The target is a DUF3077 domain-containing protein, of which the sequence shown may be a single domain. Its binding site is mostly helical, with leucines, methionines and aromatic residues bordered by charged side chains.

Target sequence: MSGVITHAYTPWLNVDVMSEQECRAALKDLLQEAFAKDQQLIELKIGSHKLNDMLVKLLDLFISENYSKLHAEMKPMAEYLQEQRAAKAARKVH

The starting design was an 86-residue minibinder: SLSLREDTSLMIDAFASQYGGGGNAEFFQSARDELDEMSDEELERYAEIADRAQKDPEYRKQVKEMVKNMSPPILLIFVIIAFLSQ

Predicted structure:
């Protein structure tokens, strides 16, 4: 009596009972899934680099004293800050 | 100084509203976490660095090298502090 426990919760993970054709199909599916995940990771890394490049750009504008362009780039964020300060002040008064 | 932490936190939220789609949400949460871990003294030190960089071109060169070594969440916080400190 063999007491060896095998972990076979899905058909494609239990290669000992799969035909050669079933194994080839499962491998193809796993490779396709791995490729799709890799492409997703590449896209996320590109988005992160774009955000970092924007941050470095803003800092360089500040250090080089190009305040006109820095203020233009920061304007939406500065407006949000002013709105939140005003909202907080209004709640405390009332 | 008293409101620097609060204003920095609100600016992180502002950046998140403009850039926070997709995978960037985790980045902005990391920036909030890093800010919470910073002491008031560290925040004021960043403000002093930014102020000196505006006034001293030779120090600007050092700051440019310094920011290459900052993590992106720390870089966001520094840029915000530099903007708020002018």
């Amino acid at each position: 009596m063999s007491g060896v426990i095998t972990h076979a919760y899905t058909p494609w993970l239990n290669v000992d009972v799969m035909s050669e054709q079933e194994c080839r199909a499962a491998l193809k599916d796993l490779l396709q899934e791995a490729f799709a995940k890799d492409q997703q990771l590449i896209e996320l890394k590109i988005g992160s680099h774009k955000l970092n490049d924007m941050l470095v750009k803003l800092l360089d504008l500040f250090i080089s004293e190009n305040y006109s362009k820095l203020h233009a780039e920061m304007k939406p964020m500065a407006e949000y800050l002013q709105e939140q300060r005003a909202a907080k002040a209004a709640r405390k008064v009332h | 100084s008293l409101s620097l932490r609060e204003d920095t936190s609100l600016m992180i939220d502002a950046f998140a509203s403009q850039y926070g789609g997709g995978g960037n949400a985790e980045f902005f949460q990391s920036a909030r976490d890093e800010l919470d871990e910073m002491s008031d003294e560290e925040l004021e030190r960043y403000a002093e660095i930014a102020d000196r960089a505006q006034k001293d071109p030779e120090y600007r060169k050092q700051v440019k090298e310094m920011v290459k070594n900052m993590s992106p969440p720390i870089l966001l916080i520094f840029v915000i502090i530099a903007f708020l400190s002018q």

Structures and binding effects here are model predictions, and experiments might show otherwise. Each mutant was built from and compared with the reference, the best design up to that point.

## Mutant 1: A14M and F83R

The pair A14M and F83R ranked lower than the starting design. Binder Ala14, in helix 1, had rested against target Met77 and Tyr80, while binder Phe83, in helix 5, had covered target His71, Met74 and Ala78. The mutant had no reliable placement on the target. Crowding at position 14 or a charge on a largely nonpolar patch could each have been responsible.

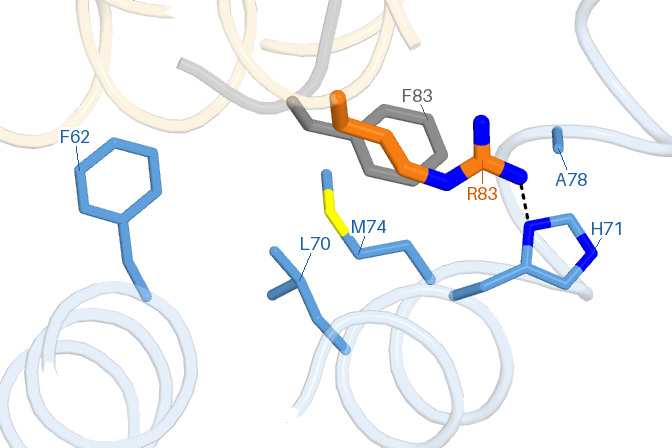
F83R near target His71, Met74 and Ala78, with the old side chain gray, the new one orange and target residues blue. In every panel, a dashed line is a polar contact in that particular model; the text follows the consensus of the predictions, so the two can differ.

## Mutant 2: A14I

A14I alone was disfavored by the calculation. The fit of the binder's alanine against target Met77 and Tyr80 gave way to an uncertain binding mode. Isoleucine is also nonpolar, but it branches close to the backbone and probably needed more room than was available.

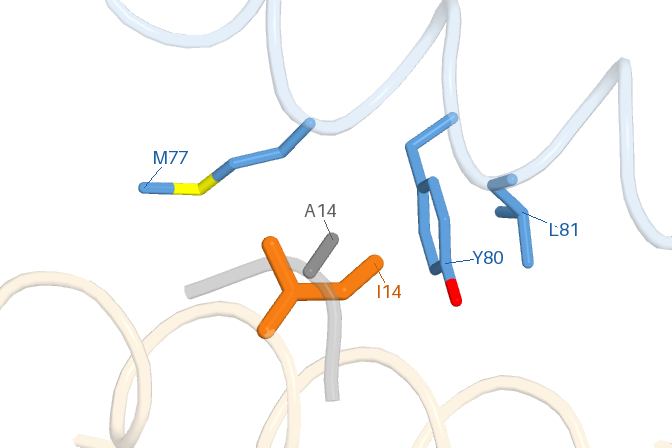
A14I beside target Met77, Tyr80 and Leu81.

## Mutant 3: A14F and Y19N

For A14F with Y19N, the predicted effect was negative, and the complex could not be modelled with confidence. One edit put a ring in the alanine's place by target Met77 and Tyr80. The other replaced the binder ring lying on target Met54 with a short amide, a poor partner for methionine. Their effects could not be separated.

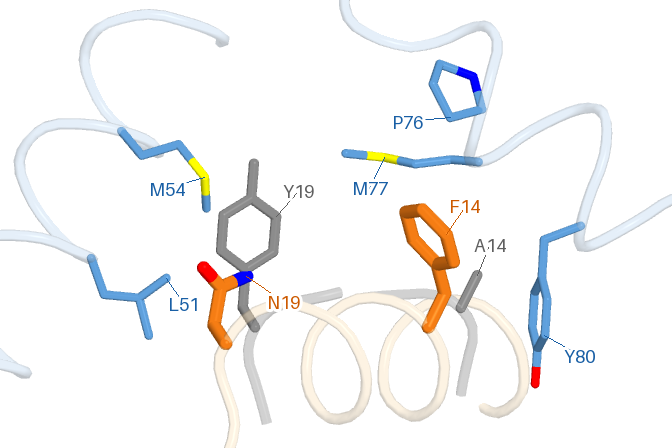
A14F and Y19N with target Met54, Met77 and Tyr80.

## Mutant 4: A14L

A14L ranked lower, again without a dependable pose. Leucine suits helices better than isoleucine does, so the shared result pointed to size. Binder helix 1 probably approached target Met77 and Tyr80 too closely to admit either.

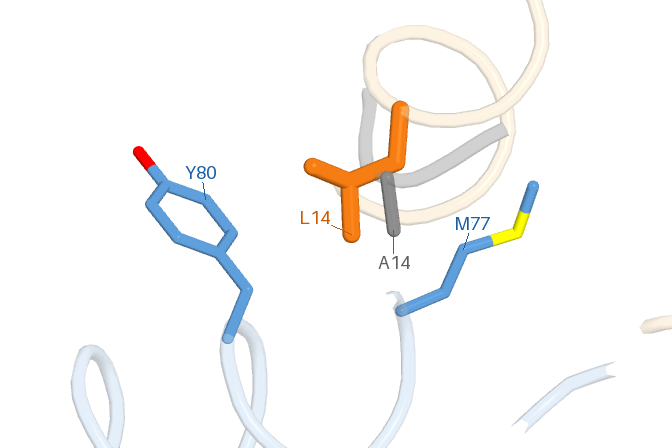
A14L next to target Met77 and Tyr80.

## Mutant 5: E6D and F15N

The calculation disfavored E6D with F15N and left the binder's position unresolved. Binder Glu6 had formed a salt bridge with target Lys88, and aspartate kept the charge with less reach. Binder Phe15 had nestled among target Met54, Leu58, Met74 and Met77. Putting asparagine in that oily hollow seemed the greater disruption, although it was not tested alone.

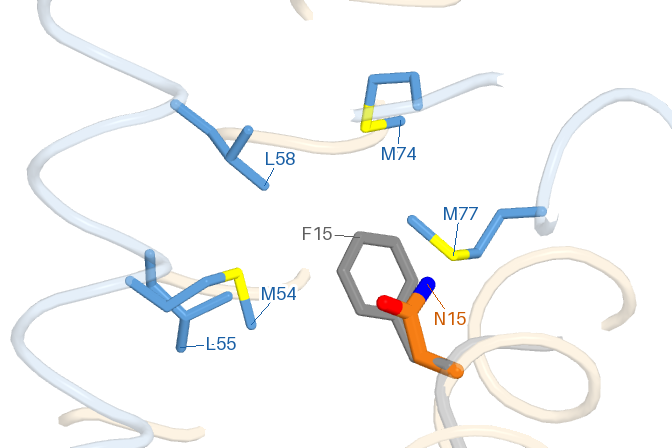
F15N, overlaid on the earlier design's pose, among target Met54, Leu58, Met74 and Met77.

## Mutant 6: M11I and N24S

M11I with N24S had a negative predicted effect. Binder Met11 had lain against target Met77 and Leu81, whereas Asn24, in binder helix 2, had only grazed target Gly47, Ser48 and Leu51. No trustworthy complex emerged. The stiffer isoleucine may have fitted less well than flexible methionine, but the serine could also have contributed.

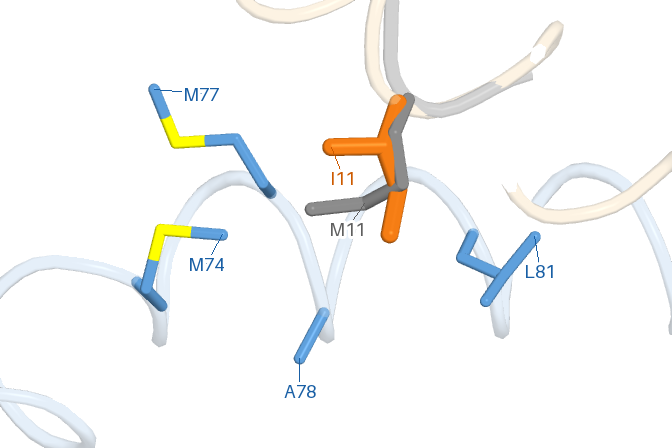
M11I facing target Met77, Ala78 and Leu81.

## Mutant 7: A82Y

A82Y ranked higher and became the reference. The alanine in binder helix 5 had touched target Phe62, and tyrosine extended to target Tyr67 as well, apparently filling spare room beside these rings.

Elsewhere, binder Lys64 gained a salt bridge to target Glu65 and a hydrogen bond to the backbone of target Ile63. Binder Val67 shifted from target Leu59 to Phe62, while binder Glu6 and Asp13 lost their packing on target Lys88 and Tyr80, respectively.

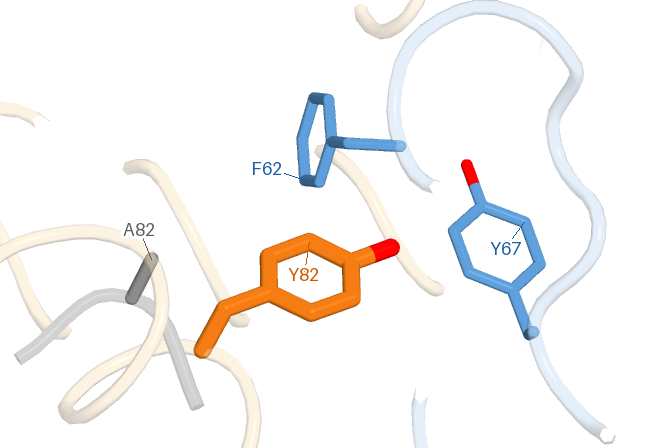
A82Y with target Phe62 and Tyr67.

## Mutant 8: R60F and V79F

R60F with V79F ranked about level with the reference and was not kept. In binder helix 4, phenylalanine at 60 gave up arginine's salt bridge to target Glu65, still touched Glu65 and Tyr67, and added Phe62. In helix 5, Val79 had met target Met74, whereas Phe79 lay against target Leu58, Leu59 and Phe62. The edits may have offset each other, or both may have mattered little.

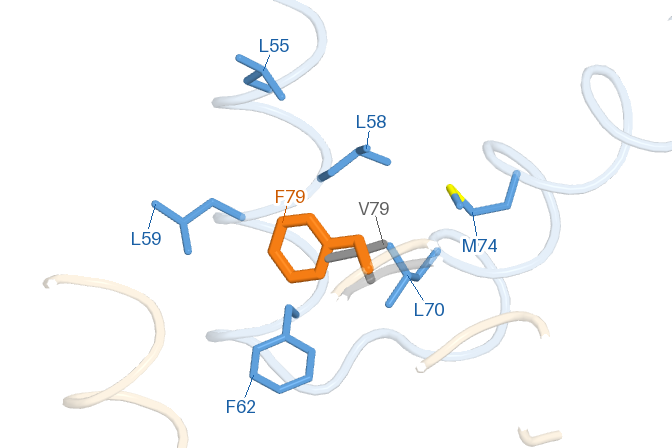
V79F near target Leu58, Leu59, Phe62 and Met74.

## Mutant 9: L10G and V79F

L10G with V79F was favored by the calculation, and both edits were carried forward. Glycine at binder position 10 surrendered most of leucine's contact with target Leu81. Phe79 kept valine's contact with target Met74 and added Leu58, Leu59 and Phe62. The backbone of binder Glu6 also gained a hydrogen bond to target Arg85, and binder Val67 regained target Leu59.

Filling a nonpolar pocket with a ring was an attractive explanation. However, V79F had brought no gain alongside R60F, so the glycine may have mattered too.

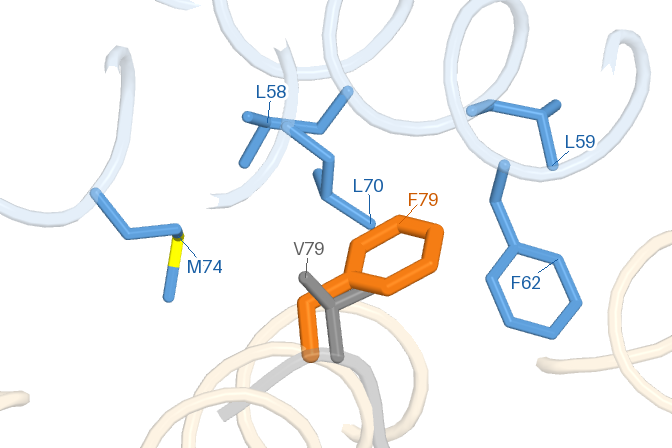
V79F among target Leu58, Leu59, Phe62 and Met74.

## Mutant 10: F15Y and Y82L

The predicted effect of F15Y with Y82L was positive, making this the new reference. Binder Tyr15 touched target Met54, Met74 and Met77, just as phenylalanine had. Binder Leu82 retained target Phe62 and Leu70 but let go of Tyr67, which binder Gln54 now contacted. Both edits preserved nonpolar packing, but the contacts did not explain the gain.

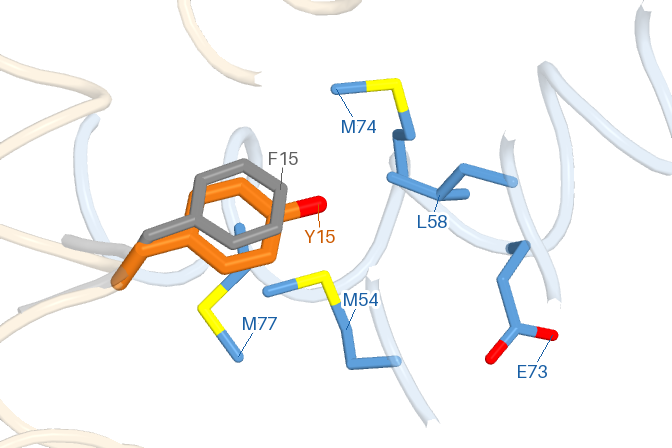
F15Y surrounded by target Met54, Met74 and Met77.

## Mutant 11: N24L and F79I

N24L with F79I ranked far lower. In the reference, binder Asn24 hydrogen-bonded to the backbone of target Gly47. Leucine touched target Gly47 and Leu51 but could not make that bond. Binder Ile79 kept target Leu58, Leu59 and Met74 without reaching Phe62.

Binder Tyr19 also lost target Lys50 and Leu51, and binder Phe28 lost Leu51. The interface thus appeared to loosen in separate places, with neither edit isolated as the cause.

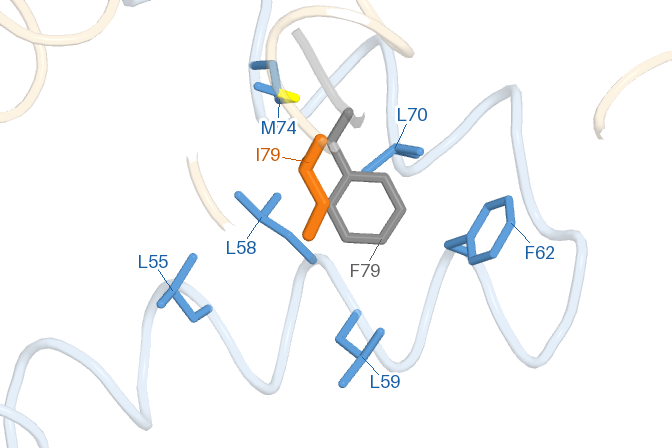
F79I with target Leu58, Leu59, Phe62 and Met74.

## Mutant 12: N24H and L75F

N24H and L75F together were disfavored. Binder His24 stayed on target Leu51 but lacked the hydrogen bond to Gly47. Binder Leu75 had merely brushed target Leu59, while phenylalanine engaged Leu55, Leu58 and Leu59.

The ring may have displaced its neighbors, since binder Leu76, Phe78 and Phe79 lost target Leu55, Phe62 and Leu59, respectively. New contacts from binder Lys64 to target Phe62 and binder Phe79 to target Leu70 evidently did not compensate.

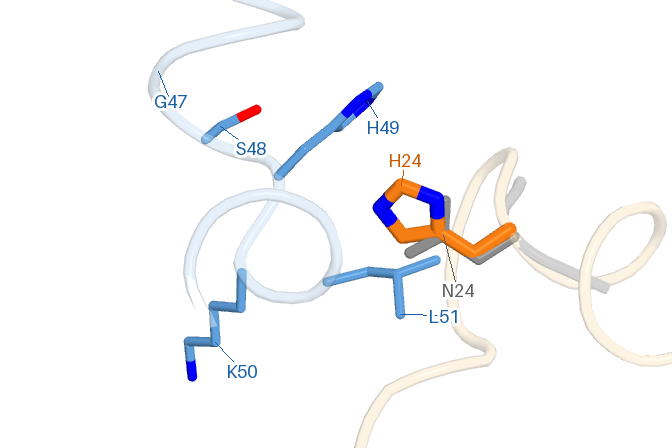
N24H near target Gly47, Ser48 and Leu51.

## Mutant 13: Y15L and F27N

Y15L with F27N had a strongly negative predicted effect, and no credible pose remained. Binder Tyr15 had lain among target Met54, Met74 and Met77, and binder Phe27 had covered target Leu51 and Leu55. Leucine offered less surface and asparagine was polar, so either could have undermined the hydrophobic fit.

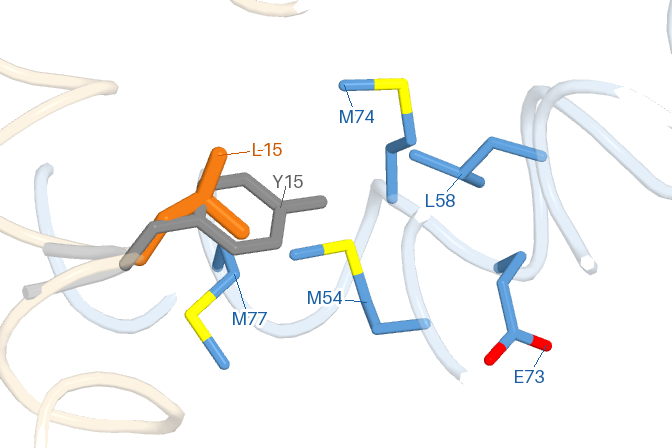
Y15L, superimposed on the earlier design's pose, with target Met54, Met74 and Met77.

## Mutant 14: R60S

R60S left the ranking essentially unchanged and was not adopted. Serine lost the binder arginine's salt bridge to target Glu65 and its packing on Glu65 and Tyr67, but kept a hydrogen bond to Tyr67. Binder Ala53 gained contact with target Phe62 and a backbone hydrogen bond to Tyr67, and binder Gln54 bonded to target His71. The salt bridge seemed dispensable, perhaps because these new contacts made up for it.

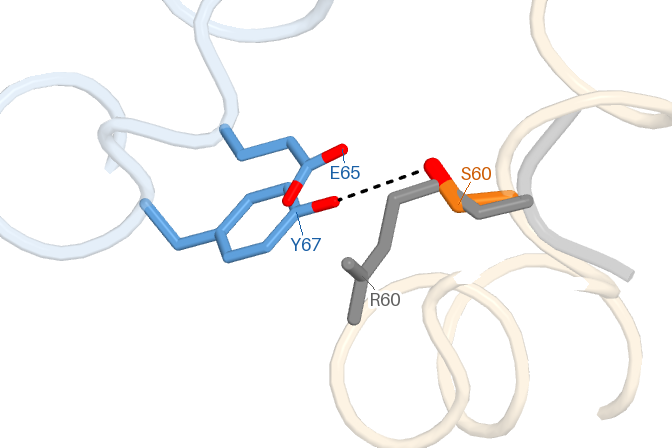
R60S beside target Glu65 and Tyr67.

## Mutant 15: K64S and F83V

The mutant carrying K64S and F83V ranked lower. Serine at binder position 64 lost the salt bridge to target Glu65 and the hydrogen bond to the Ile63 backbone. Binder Val83 retained target His71 and Met74 but fell short of Lys75 and Ala78, and binder Ile80 lost Met74. Binder Gln54 and Leu82 gained contacts with target His71, yet one or both shortened side chains apparently cost more.

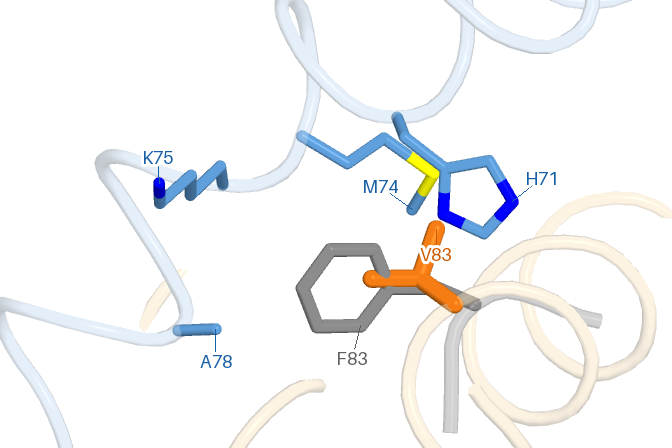
F83V facing target His71, Met74, Lys75 and Ala78.

## Mutant 16: R60A and L82F

For R60A with L82F, the predicted effect was roughly neutral, and the reference stayed. Binder Ala60 gave up the salt bridge to target Glu65 and the hydrogen bond to Tyr67. Binder Phe82 added target Tyr67 to leucine's contacts with Phe62 and Leu70. This suggested tolerance at both positions, although a loss and a gain could have cancelled.

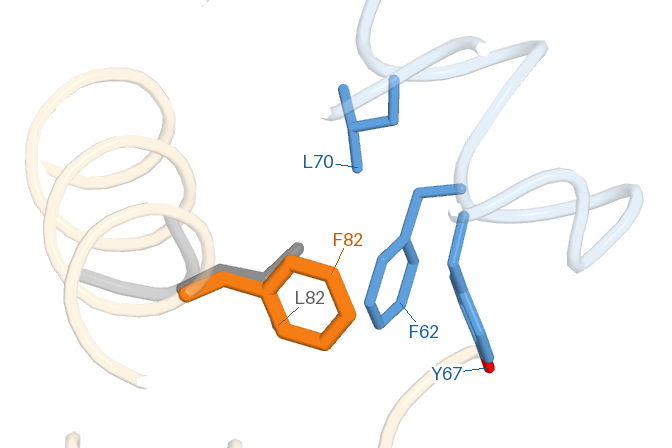
L82F with target Phe62, Tyr67 and Leu70.

## Mutant 17: A14P and I80T

The calculation strongly disfavored A14P with I80T and could not place the binder reliably. Proline lacks a backbone amide hydrogen and may have distorted binder helix 1 where alanine had met target Met77 and Tyr80. Threonine introduced a hydroxyl where binder Ile80 had rested on target Met74. Either edit could have done the damage.

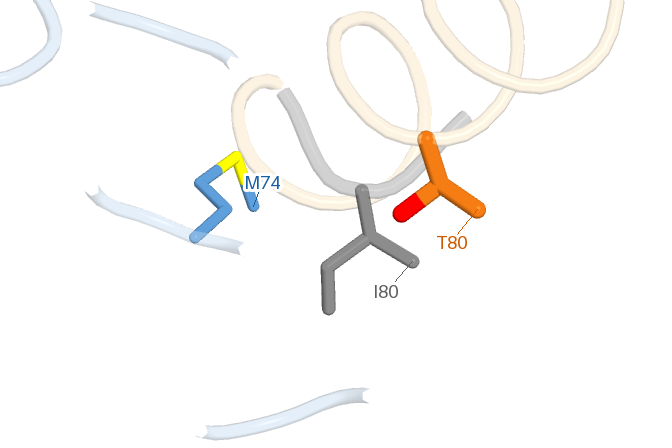
I80T, laid onto the earlier design's pose, next to target Met74.

## Mutant 18: F79Y

F79Y ranked lower. The binder's ring still touched target Leu58, Leu59, Phe62 and Met74, but binder Leu76 lost target Leu55. The added hydroxyl probably suited this nonpolar pocket poorly, since burying a polar group is costly without a hydrogen-bonding partner.

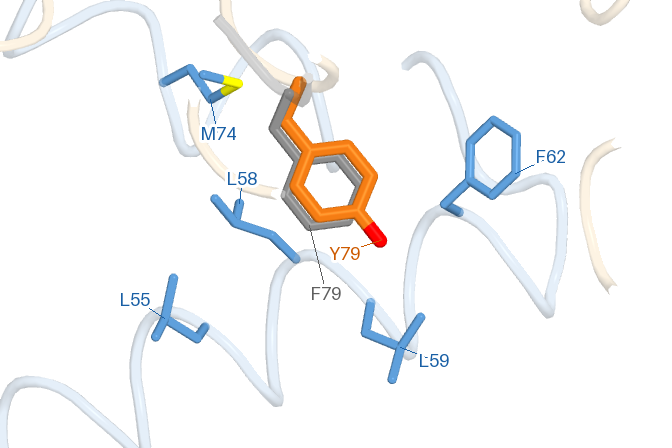
F79Y among target Leu58, Leu59, Phe62 and Met74.

## The final design and its target

Mutant 10 was the best overall, ranking far higher than the start with a confidently predicted interface. It carried L10G, F15Y, V79F and A82L, the last reached by way of tyrosine.

Final sequence: SLSLREDTSGMIDAYASQYGGGGNAEFFQSARDELDEMSDEELERYAEIADRAQKDPEYRKQVKEMVKNMSPPILLIFFIILFLSQ

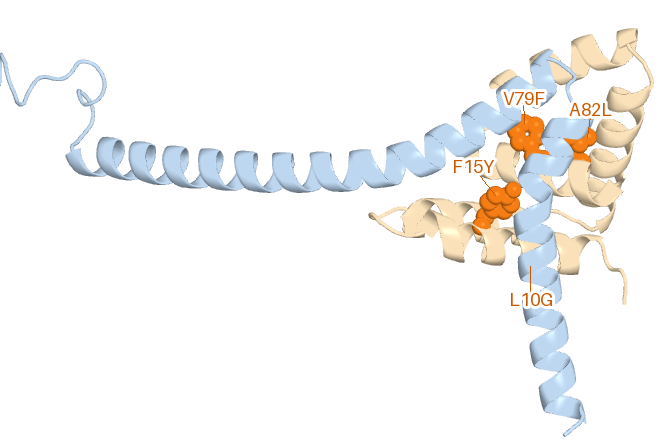
The whole final complex, with the target pale blue, the binder pale orange and side chains that differ from the start as orange spheres.

The predictions favored broad hydrophobic coverage, with size matched to each spot. On binder helix 5, this meant Phe79 against target Leu58, Leu59, Phe62 and Met74, and leucine or an aromatic residue at 82 beside target Phe62. On helix 1, it meant a small Ala14 against target Met77 and Tyr80. The clearest things to avoid were bulk at 14 and a hydroxyl on the ring at 79.

Evidence from paired edits was less certain. It favored an aromatic residue at binder position 15 among the target's methionines, and keeping binder Met11, Tyr19, Phe27, Ile80 and Phe83 on their largely nonpolar patches, without enlarging Leu75. At the edges, it supported binder Asn24 bonding to the target's Gly47 backbone and binder Lys64 pairing with target Glu65, while binder position 60 tolerated varied side chains. Overall, the calculation favored filling the target's nonpolar hollows without crowding the helices or burying unpaired polar groups.